Side-chain changes in a nanobody against a Chloroflexota protein

The target is a pyridoxamine 5'-phosphate oxidase N-terminal domain-containing protein from unclassified Chloroflexota: MATLTPEQRKLFEDKNLVTVASLGKDGTPRSTAIWVDIDGDDILLNGPMTRAWMQNLKRNPKVALSIYDNKQIYNQVRVLGEVVDITSEGGEAHIDKLSQKYNGRDYPDHRPNEPRHIARVKITKVV

The starting binder is a 113-residue nanobody (VHH): EVQLVESGGGVVQPGGSLRLSCVASRISISFYDFAWYRQTPGNQRDWLATIDDDDAQLYADSVKGRFTVSRDNAKNTVYLQMNSLRPEDTALYYCRDQDFDYWGQGTLVTVSS

Here is the predicted structure of the unmutated complex.
């Protein structure tokens, strides 16, 4: 199990965007920048299952993450990980927590037909 | 500025069919995910279907088997084929770019005897 340094962990705690790399159905790499936080040693991503990148992670749990400090762009880390769980449990509360971190308010667009899911990522390698 | 323009709405009897079109400009549909939503008065927009850039399709349970999302990259157009329409399908239908969150203005579908 790979572990982040306190400085690297802070990148995920602060309001920096993470670039999530996932594999499409044919193995084509895809990337998107999203909000992120961290719980213990696990990285948490949030999205509804109606997003392609969430479907990619459900199909193939291998993920790569890249994040850098908005205030010092060379302060960065890249990790390889594996999605070990995707659940809607707590997903609405979690997107509110992320929205408070990034925008200072609860998430404005909760949709009953499109529930938020938490994808939990275990870090396998710090690159 | 990206624009999405829906068309093809109208009045149809229960059991009927309609095909909605969403024409995109200043964005190539071949690189991004697109989705259809619908909205009834007083309610949030509800997700119906997604087509990703690999032509994979996802559907809400309420429309699975009756609605088909598709696209024609040459025309930069996303479609929603709606079959076996029911009165509860009456709504304003929206096209949405799932990557950059652009919305169209909507096209009205009324299913009425």
């Amino acid at each position: 199990m790979a572990t982040l340094t306190p400085e690297q962990r802070k990148l995920f705690e602060d309001k920096n965007l993470v670039t999530v790399a996932s594999l499409g159905k044919d193995g084509t790499p895809r990337s998107t920048a999203i909000w992120v936080d961290i719980d213990g040693d696990d990285i948490l991503l949030n999205g509804p299952m109606t997003r392609a990148w969430m479907q990619n992670l459900k199909r193939n749990p291998k993920v790569a993450l890249s994040i850098y400090d908005n205030k010092q762009i060379y302060n960065q880390v890249r990790v390889l990980g594996e999605v070990v769980d995707i659940t809607s449990e707590g997903g609405e509360a979690h997107i509110d927590k992320l929205s408070q971190k990034y925008n200072g308010r609860d998430y404005p667009d909760h949709r009953p037909n499109e529930p938020r899911h938490i994808a939990r990522v275990k870090i396998t390698k710090v690159v | 500025e990206v624009q999405l323009v829906e068309s093809g709405g109208g009045v149809v009897q229960p059991g009927g069919s309609l095909r909605l079109s969403c024409v995109a400009s200043r964005i190539s549909i071949s690189f991004y995910d697109f989705a259809w939503y619908r909205q009834t008065p007083g309610n949030q927009r509800d997700w119906l279907a997604t087509i990703d850039d690999d032509d994979a399709q996802l559907y809400a349970d309420s429309v699975k088997g009756r609605f088909t999302v598709s696209r024609d990259n040459a025309k930069n157009t996303v479609y929603l084929q709606m079959n076996s329409l029911r009165p509860e399908d009456t709504a304003l239908y929206y096209c949405r770019d799932q990557d950059f969150d652009y919305w169209g203005q909507g096209t009205l579908v009324t299913v009425s005897s």

The site includes target A52, W53, Q55 and N56 in a helix, and G24, R30 and T32 in strands. Target loops contribute K25, M49 to R51, Y107 and D109 to E114. Numbering is sequential along each chain and follows no antibody scheme. All structures and binding effects here are computed predictions, and none is an experimental measurement.

1. The first change is L58I in CDR2. The starting design, which is the current lead, has no reliably modelled position on the target, so L58 has no contacts to describe. Predicted affinity stays about the same, and leucine is retained. The variant's placement is uncertain too, so moving the branch in this hydrophobic side chain seems insufficient to settle the complex.

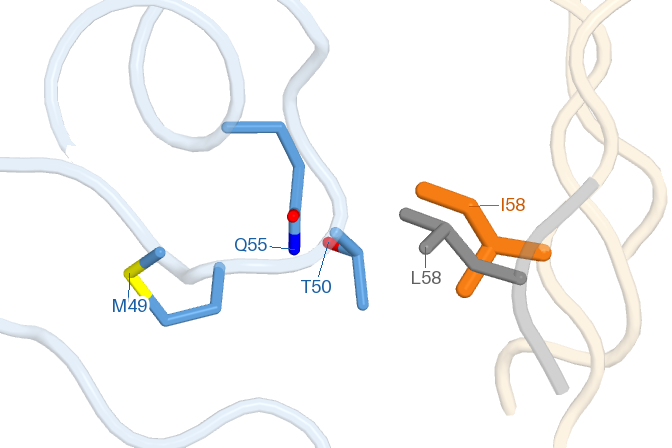
L58I near target M49, T50 and Q55, with the old side chain gray, the new one orange and target residues blue. Throughout, dashed lines are the polar contacts of just the one model drawn; the description keeps to bonds found in a majority of the models.

2. T50D puts a negative charge on a CDR2 position whose partners are likewise unknown. The modelled interaction is essentially unchanged, and binder T50 stays. The nanobody still lacks a dependable orientation, leaving no contacts to interpret.

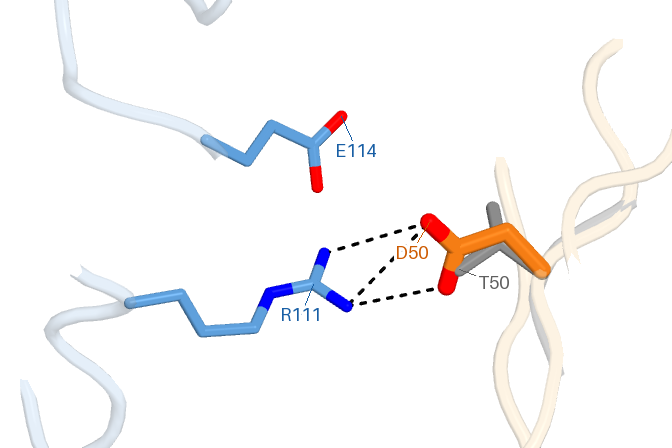
T50D with target R111 and E114, the old binder laid onto the new pose.

3. D54N and Q57T together neutralize an acid and shorten a polar side chain in CDR2, where neither old residue has assignable contacts. The modelled interface improves, and this variant becomes the current lead. The complex now has a credible arrangement: N54 hydrogen-bonds to target D26 and rests against target R30, while T57 makes no consistent contact. Removing a negative charge near D26 may help, but the effects of the two changes cannot be separated.

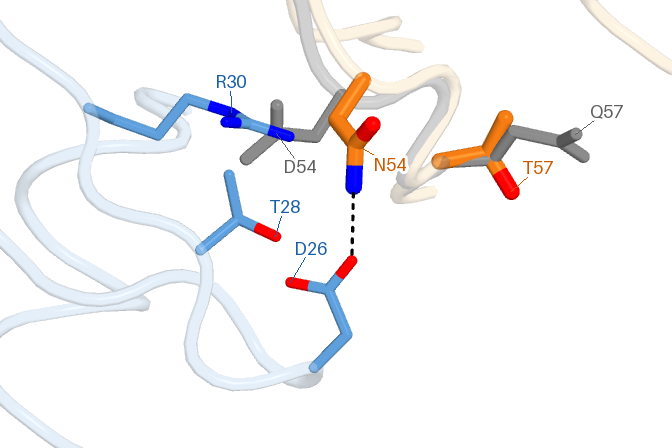
D54N and Q57T with target D26, T28 and R30, the old binder laid onto the new pose.

4. In CDR3, D99L and D101Y replace two acids with larger, uncharged residues. Binder D99 grazes target T32, and D101 forms a salt bridge with target R51. Predicted affinity falls sharply, and both changes are dropped. The nanobody can no longer be placed with confidence. Losing negative charge near R51 is a plausible cause, though either change, or the added bulk, could be responsible.

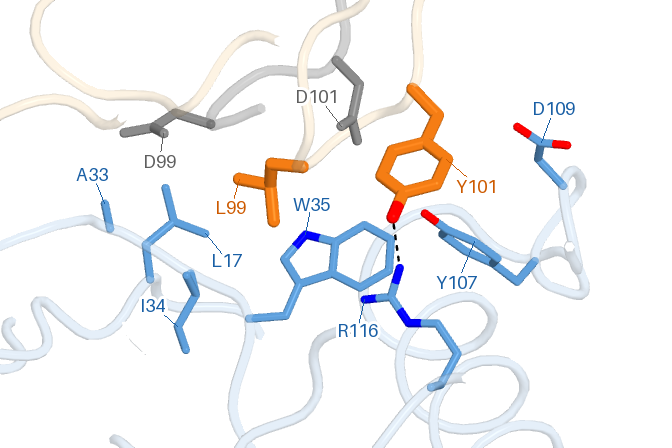
D99L and D101Y with target L17, A33, I34, W35, Y107, D109 and R116.

5. D33S substitutes a small hydroxyl side chain for a CDR1 aspartate that only brushes target A52. The modelled interaction gets weaker, so D33 remains. The variant has no well-defined binding position. So light a contact hardly explains the loss, which suggests that the aspartate's charge matters at a distance.

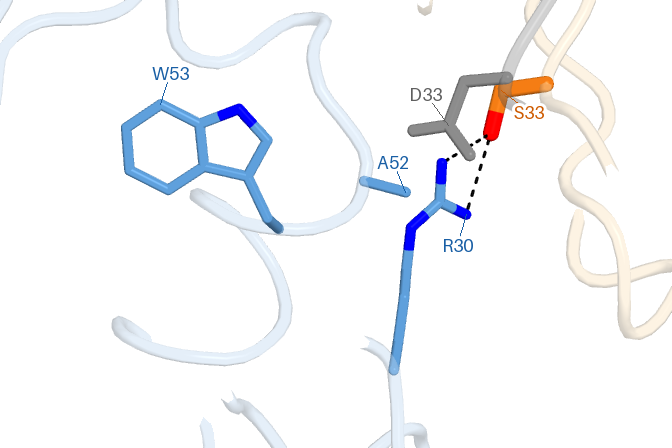
D33S with target R30, A52 and W53.

6. N54F puts an aromatic ring in place of the amide that hydrogen-bonds to target D26 and lies against target R30. The modelled interface deteriorates, and the current lead stands. F54 still touches R30 but cannot make the hydrogen bond. Elsewhere, binder Q44 trades a hydrogen bond to the target H110 backbone for packing against target P112. A bulky, nonpolar ring probably suits the charged surface around D26 and R30 poorly.

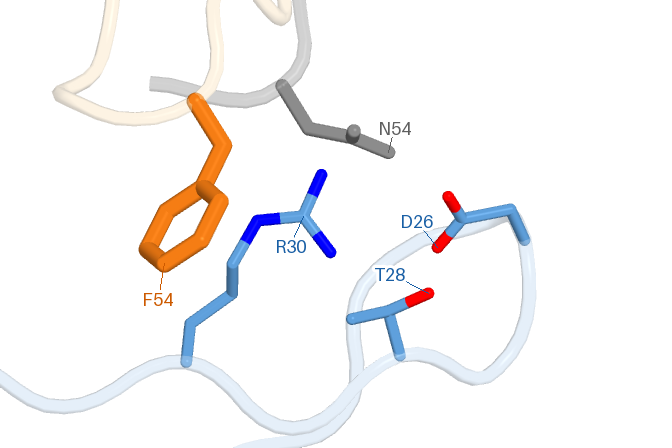
N54F beside target D26, T28 and R30.

7. D33N keeps the shape of the aspartate that skims target A52 while removing its charge. Predicted affinity falls, and the change is discarded. The placement is too uncertain to assign contacts to N33. Because asparagine is so close to aspartate in size, this comparison points to the carboxylate as the useful feature.

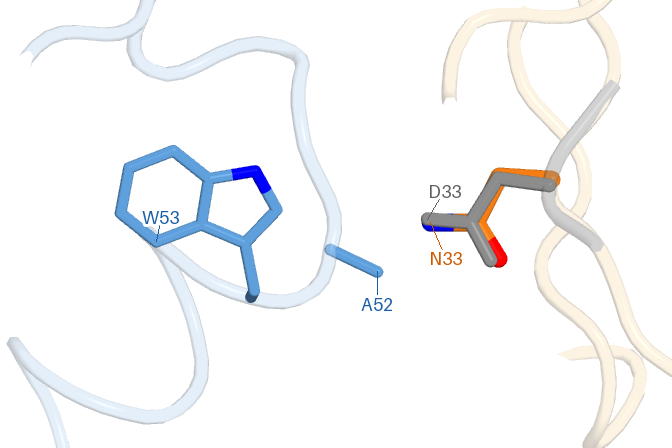
D33N with target A52 and W53.

8. D99P introduces proline into CDR3, where the aspartate lightly touches target T32. The modelled interaction weakens, and D99 is kept. No dependable pose emerges, even with binder D101 still present. Proline both removes the charge and restricts the backbone, and either could disturb this loop.

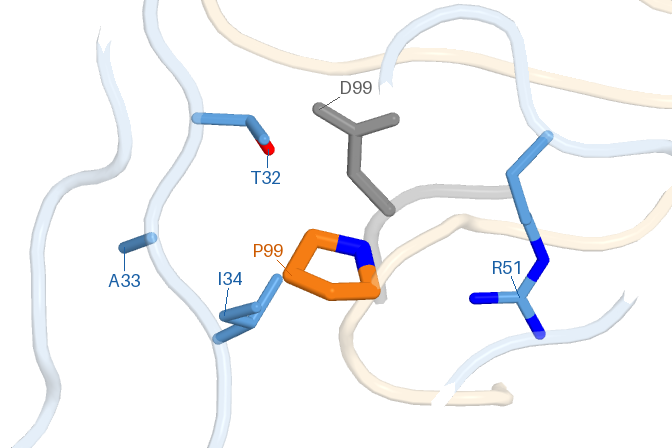
D99P with target T32, A33, I34 and R51.

9. L58A trims the CDR2 leucine that packs against target Q55 down to a methyl group. The modelled interface deteriorates markedly, so leucine stays. The nanobody loses its defined orientation, suggesting that it needs nonpolar bulk here to sit against the target helix.

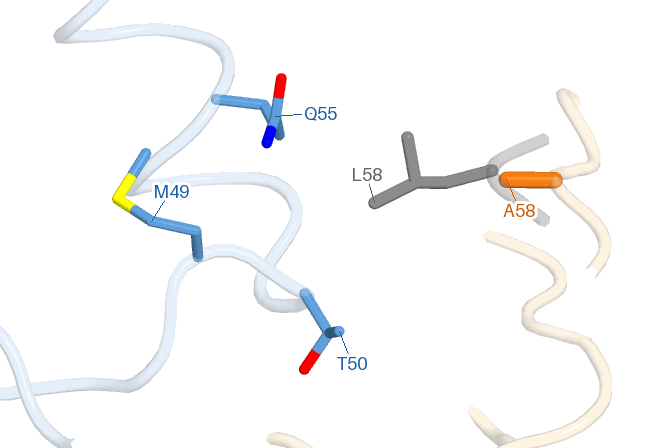
L58A near target M49, T50 and Q55.

10. With D33L, the acid at the edge of target A52 becomes a hydrophobic residue with similar branching. There is a large fall in predicted affinity, and the variant is set aside. Its contacts cannot be read reliably. Leucine removes side-chain hydrogen bonding as well as charge, which may be why it costs more than serine or asparagine.

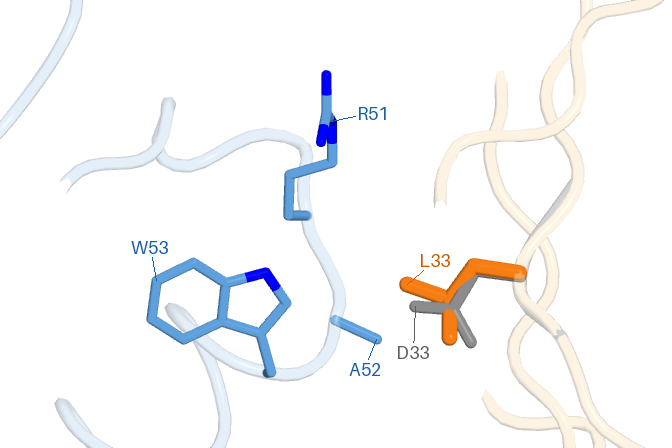
D33L with target R51, A52 and W53, the variant laid onto the earlier design's pose.

11. A56D adds an acid to CDR2 at an alanine with no persistent target contact. The modelled interaction gets much stronger, making this the current lead. D56 packs against target K25 and hydrogen-bonds to its backbone, and binder T57 gains a backbone hydrogen bond to K25 as well. In the framework, Q44 now rests on target P112, while R45 loses its backbone hydrogen bond to target R111. The aspartate appears to fasten a previously unengaged stretch of CDR2 to the target, in a basic neighbourhood that should suit its charge.

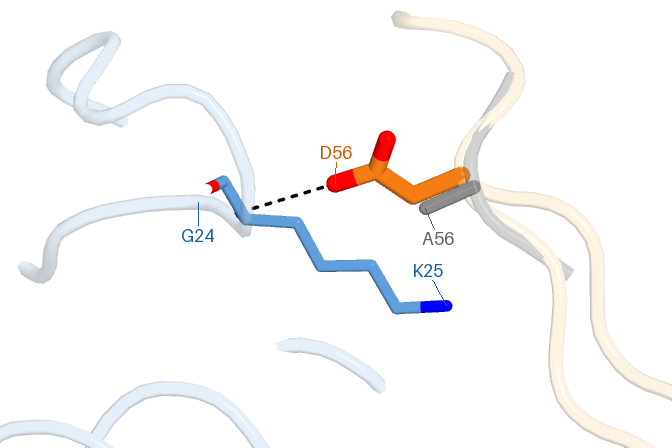
A56D beside target G24 and K25.

12. T57S in CDR2 is combined with R96G in CDR3. T57 bonds through its backbone to target K25, while R96 forms a salt bridge with target D109 and sits near the like charges of target R51 and R111. Predicted affinity falls steeply, and neither change is kept. S57 hardly reaches K25, G96 has no stable contact, and binder D56 loses its bond to the K25 backbone, although binder Y37 gains a hydrogen bond to R111. Any relief of repulsion is apparently outweighed, but with both loops disturbed, neither change can take the blame alone.

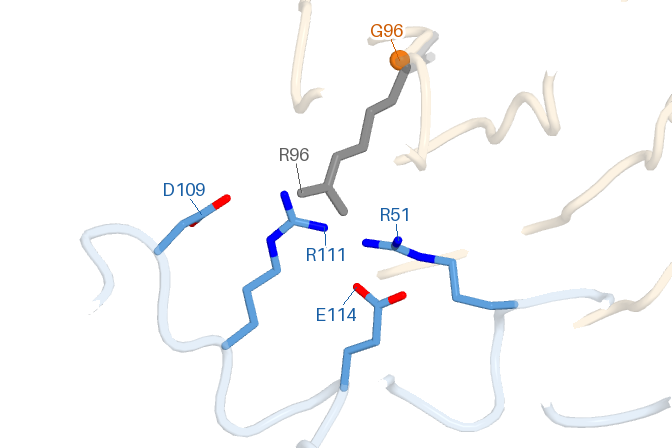
R96G with target R51, D109, R111 and E114.

13. D33F and T50S alter CDR1 and CDR2 together. Binder D33 is in marginal contact with target A52, and binder T50 hydrogen-bonds to the backbone of the target's own T50. The modelled interaction becomes far weaker, and the current lead is retained. No trustworthy arrangement remains. The result fits the earlier losses of charge at binder position 33, though removing the threonine's methyl group may also contribute.

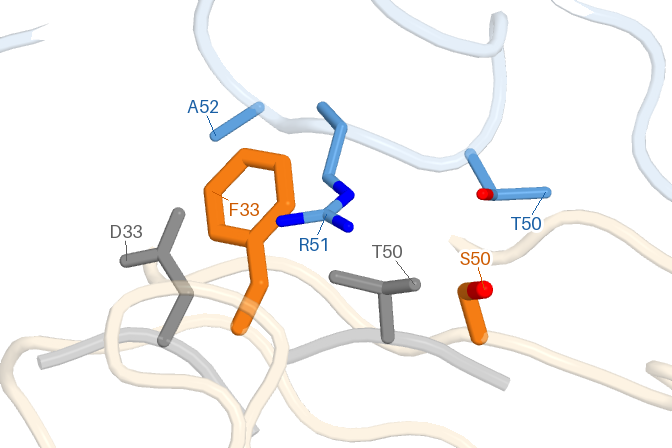
D33F and T50S with target T50, R51 and A52.

14. Q98M replaces a CDR3 glutamine that lies along target R51 and makes a backbone hydrogen bond to it. Predicted affinity is about level, so Q98 stays. M98 preserves these contacts and also touches target T50. Binder D33 gains a salt bridge with R51 and a hydrogen bond to the target A52 backbone, binder Q44 exchanges packing on target P112 for a hydrogen bond to target N113, and binder R96 is no longer close to R51. The retained backbone bond may explain why methionine is tolerated, but the contacts do not explain why the apparent gains bring no benefit.

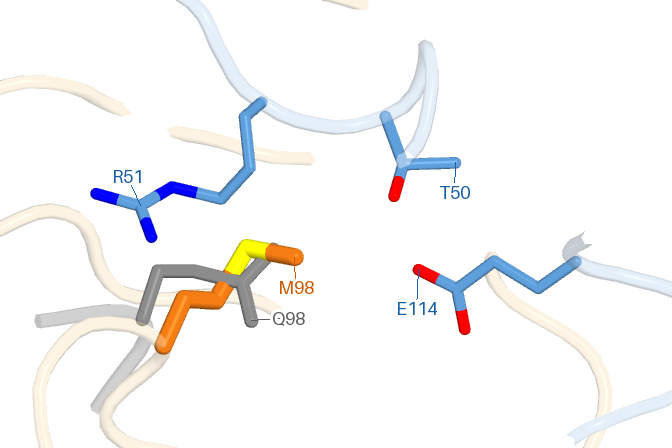
Q98M with target T50, R51 and E114.

15. L58I returns, now in a design where the leucine sits against target T50 and Q55. The modelled interface holds roughly steady, and leucine is carried forward. I58 keeps the Q55 contact without the one to target T50. Taken with the alanine variant, this suggests that hydrophobic bulk matters more here than exact branching.

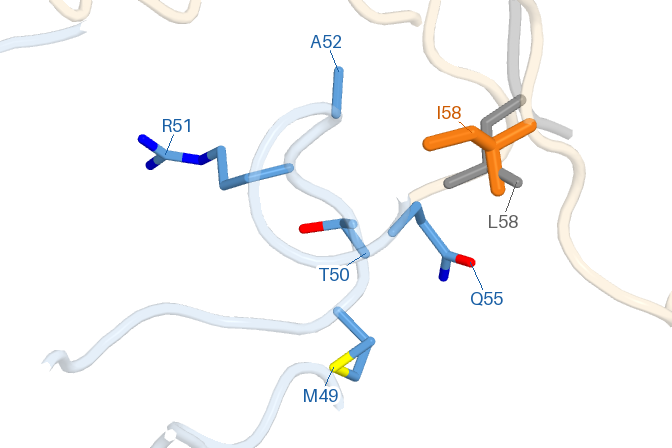
L58I with target M49, T50, R51, A52 and Q55.

16. N54G removes the side chain of a CDR2 residue that, in the current lead, simply leans on target R30. Predicted affinity rises, and the change is adopted. G54 scarcely touches R30, but binder D52 and D56 both gain salt bridges to it. Glycine probably supplies the room or backbone freedom for these neighbouring acids to reach the arginine, which also fits the loss seen with bulky phenylalanine.

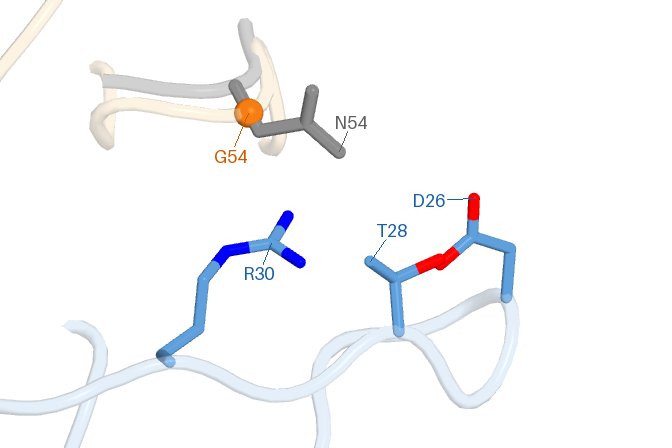
N54G beside target D26, T28 and R30.

17. D53E lengthens a CDR2 acid that forms a salt bridge with target R30. The modelled interaction is about as strong as before, and D53 remains. E53 packs against R30 without the salt bridge. Binder D52 and D56 may already satisfy that arginine well enough to make the exact geometry here less important.

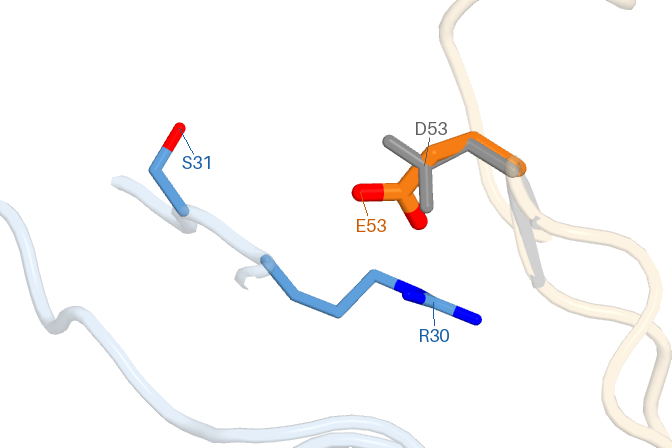
D53E with target R30 and S31.

18. D33E adds a methylene to the CDR1 aspartate, which still only grazes target A52. The modelled interface improves, and the variant becomes the current lead. E33 packs against target R51 and A52, forms a salt bridge with R51 and hydrogen-bonds to the A52 backbone. Binder D99 also gains a salt bridge to R51, and binder R96 is no longer near that like charge. Glutamate seems to preserve the charge that every other replacement here removes, while carrying it far enough to engage the target directly.

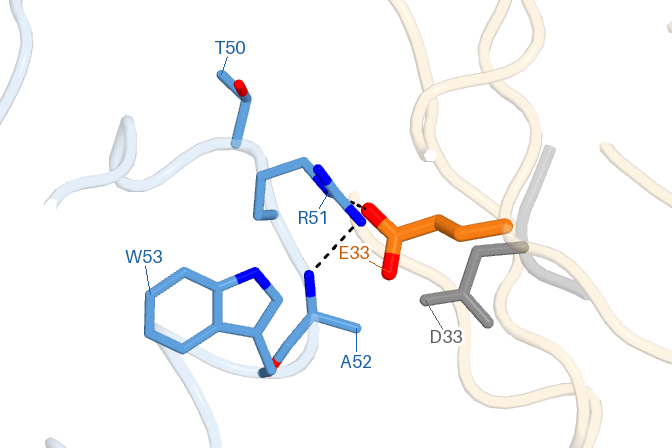
D33E with target T50, R51, A52 and W53.

The best design overall differs from the start by D33E, D54G, A56D and Q57T. It has a confidently modelled interface and much higher predicted affinity.

Its sequence is: EVQLVESGGGVVQPGGSLRLSCVASRISISFYEFAWYRQTPGNQRDWLATIDDGDDTLYADSVKGRFTVSRDNAKNTVYLQMNSLRPEDTALYYCRDQDFDYWGQGTLVTVSS

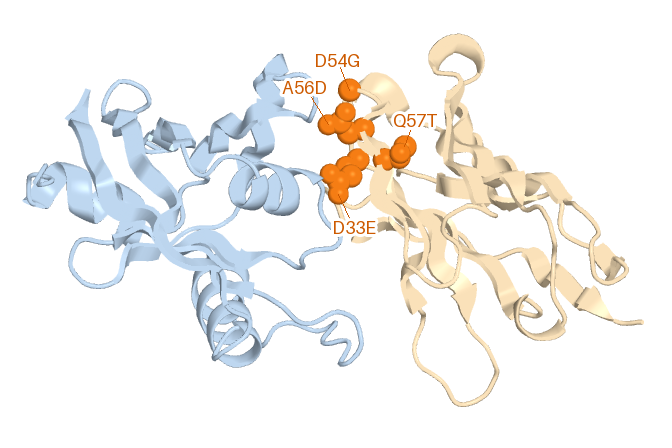
The whole final complex, with the target pale blue, the binder pale orange and side chains that differ from the start as orange spheres.

The predictions favor a binder that presents acids to the target's basic residues. Around target R51, they favor glutamate at binder position 33 and aspartate at 99, alongside a backbone hydrogen bond from position 98, where glutamine and methionine serve about equally. Around target R30 and K25, they favor binder D52, an acid at 53 and especially D56, with glycine at 54 and the backbone of T57 engaging K25. Binder position 58 is best filled by leucine or isoleucine against target Q55.

The rest of the modelled interface is less directly tested. Binder W47 and T50 meet target T50, binder R96 pairs with target D109, and framework Y37, Q44 and D46 contact target E114, P112 and N113, respectively. The predictions argue against an uncharged residue at binder position 33, a bulky ring at 54, alanine at 58 and proline at 99. They also disfavor replacing the CDR3 acids D99 and D101 together with hydrophobic residues, or trimming T57 and R96 together.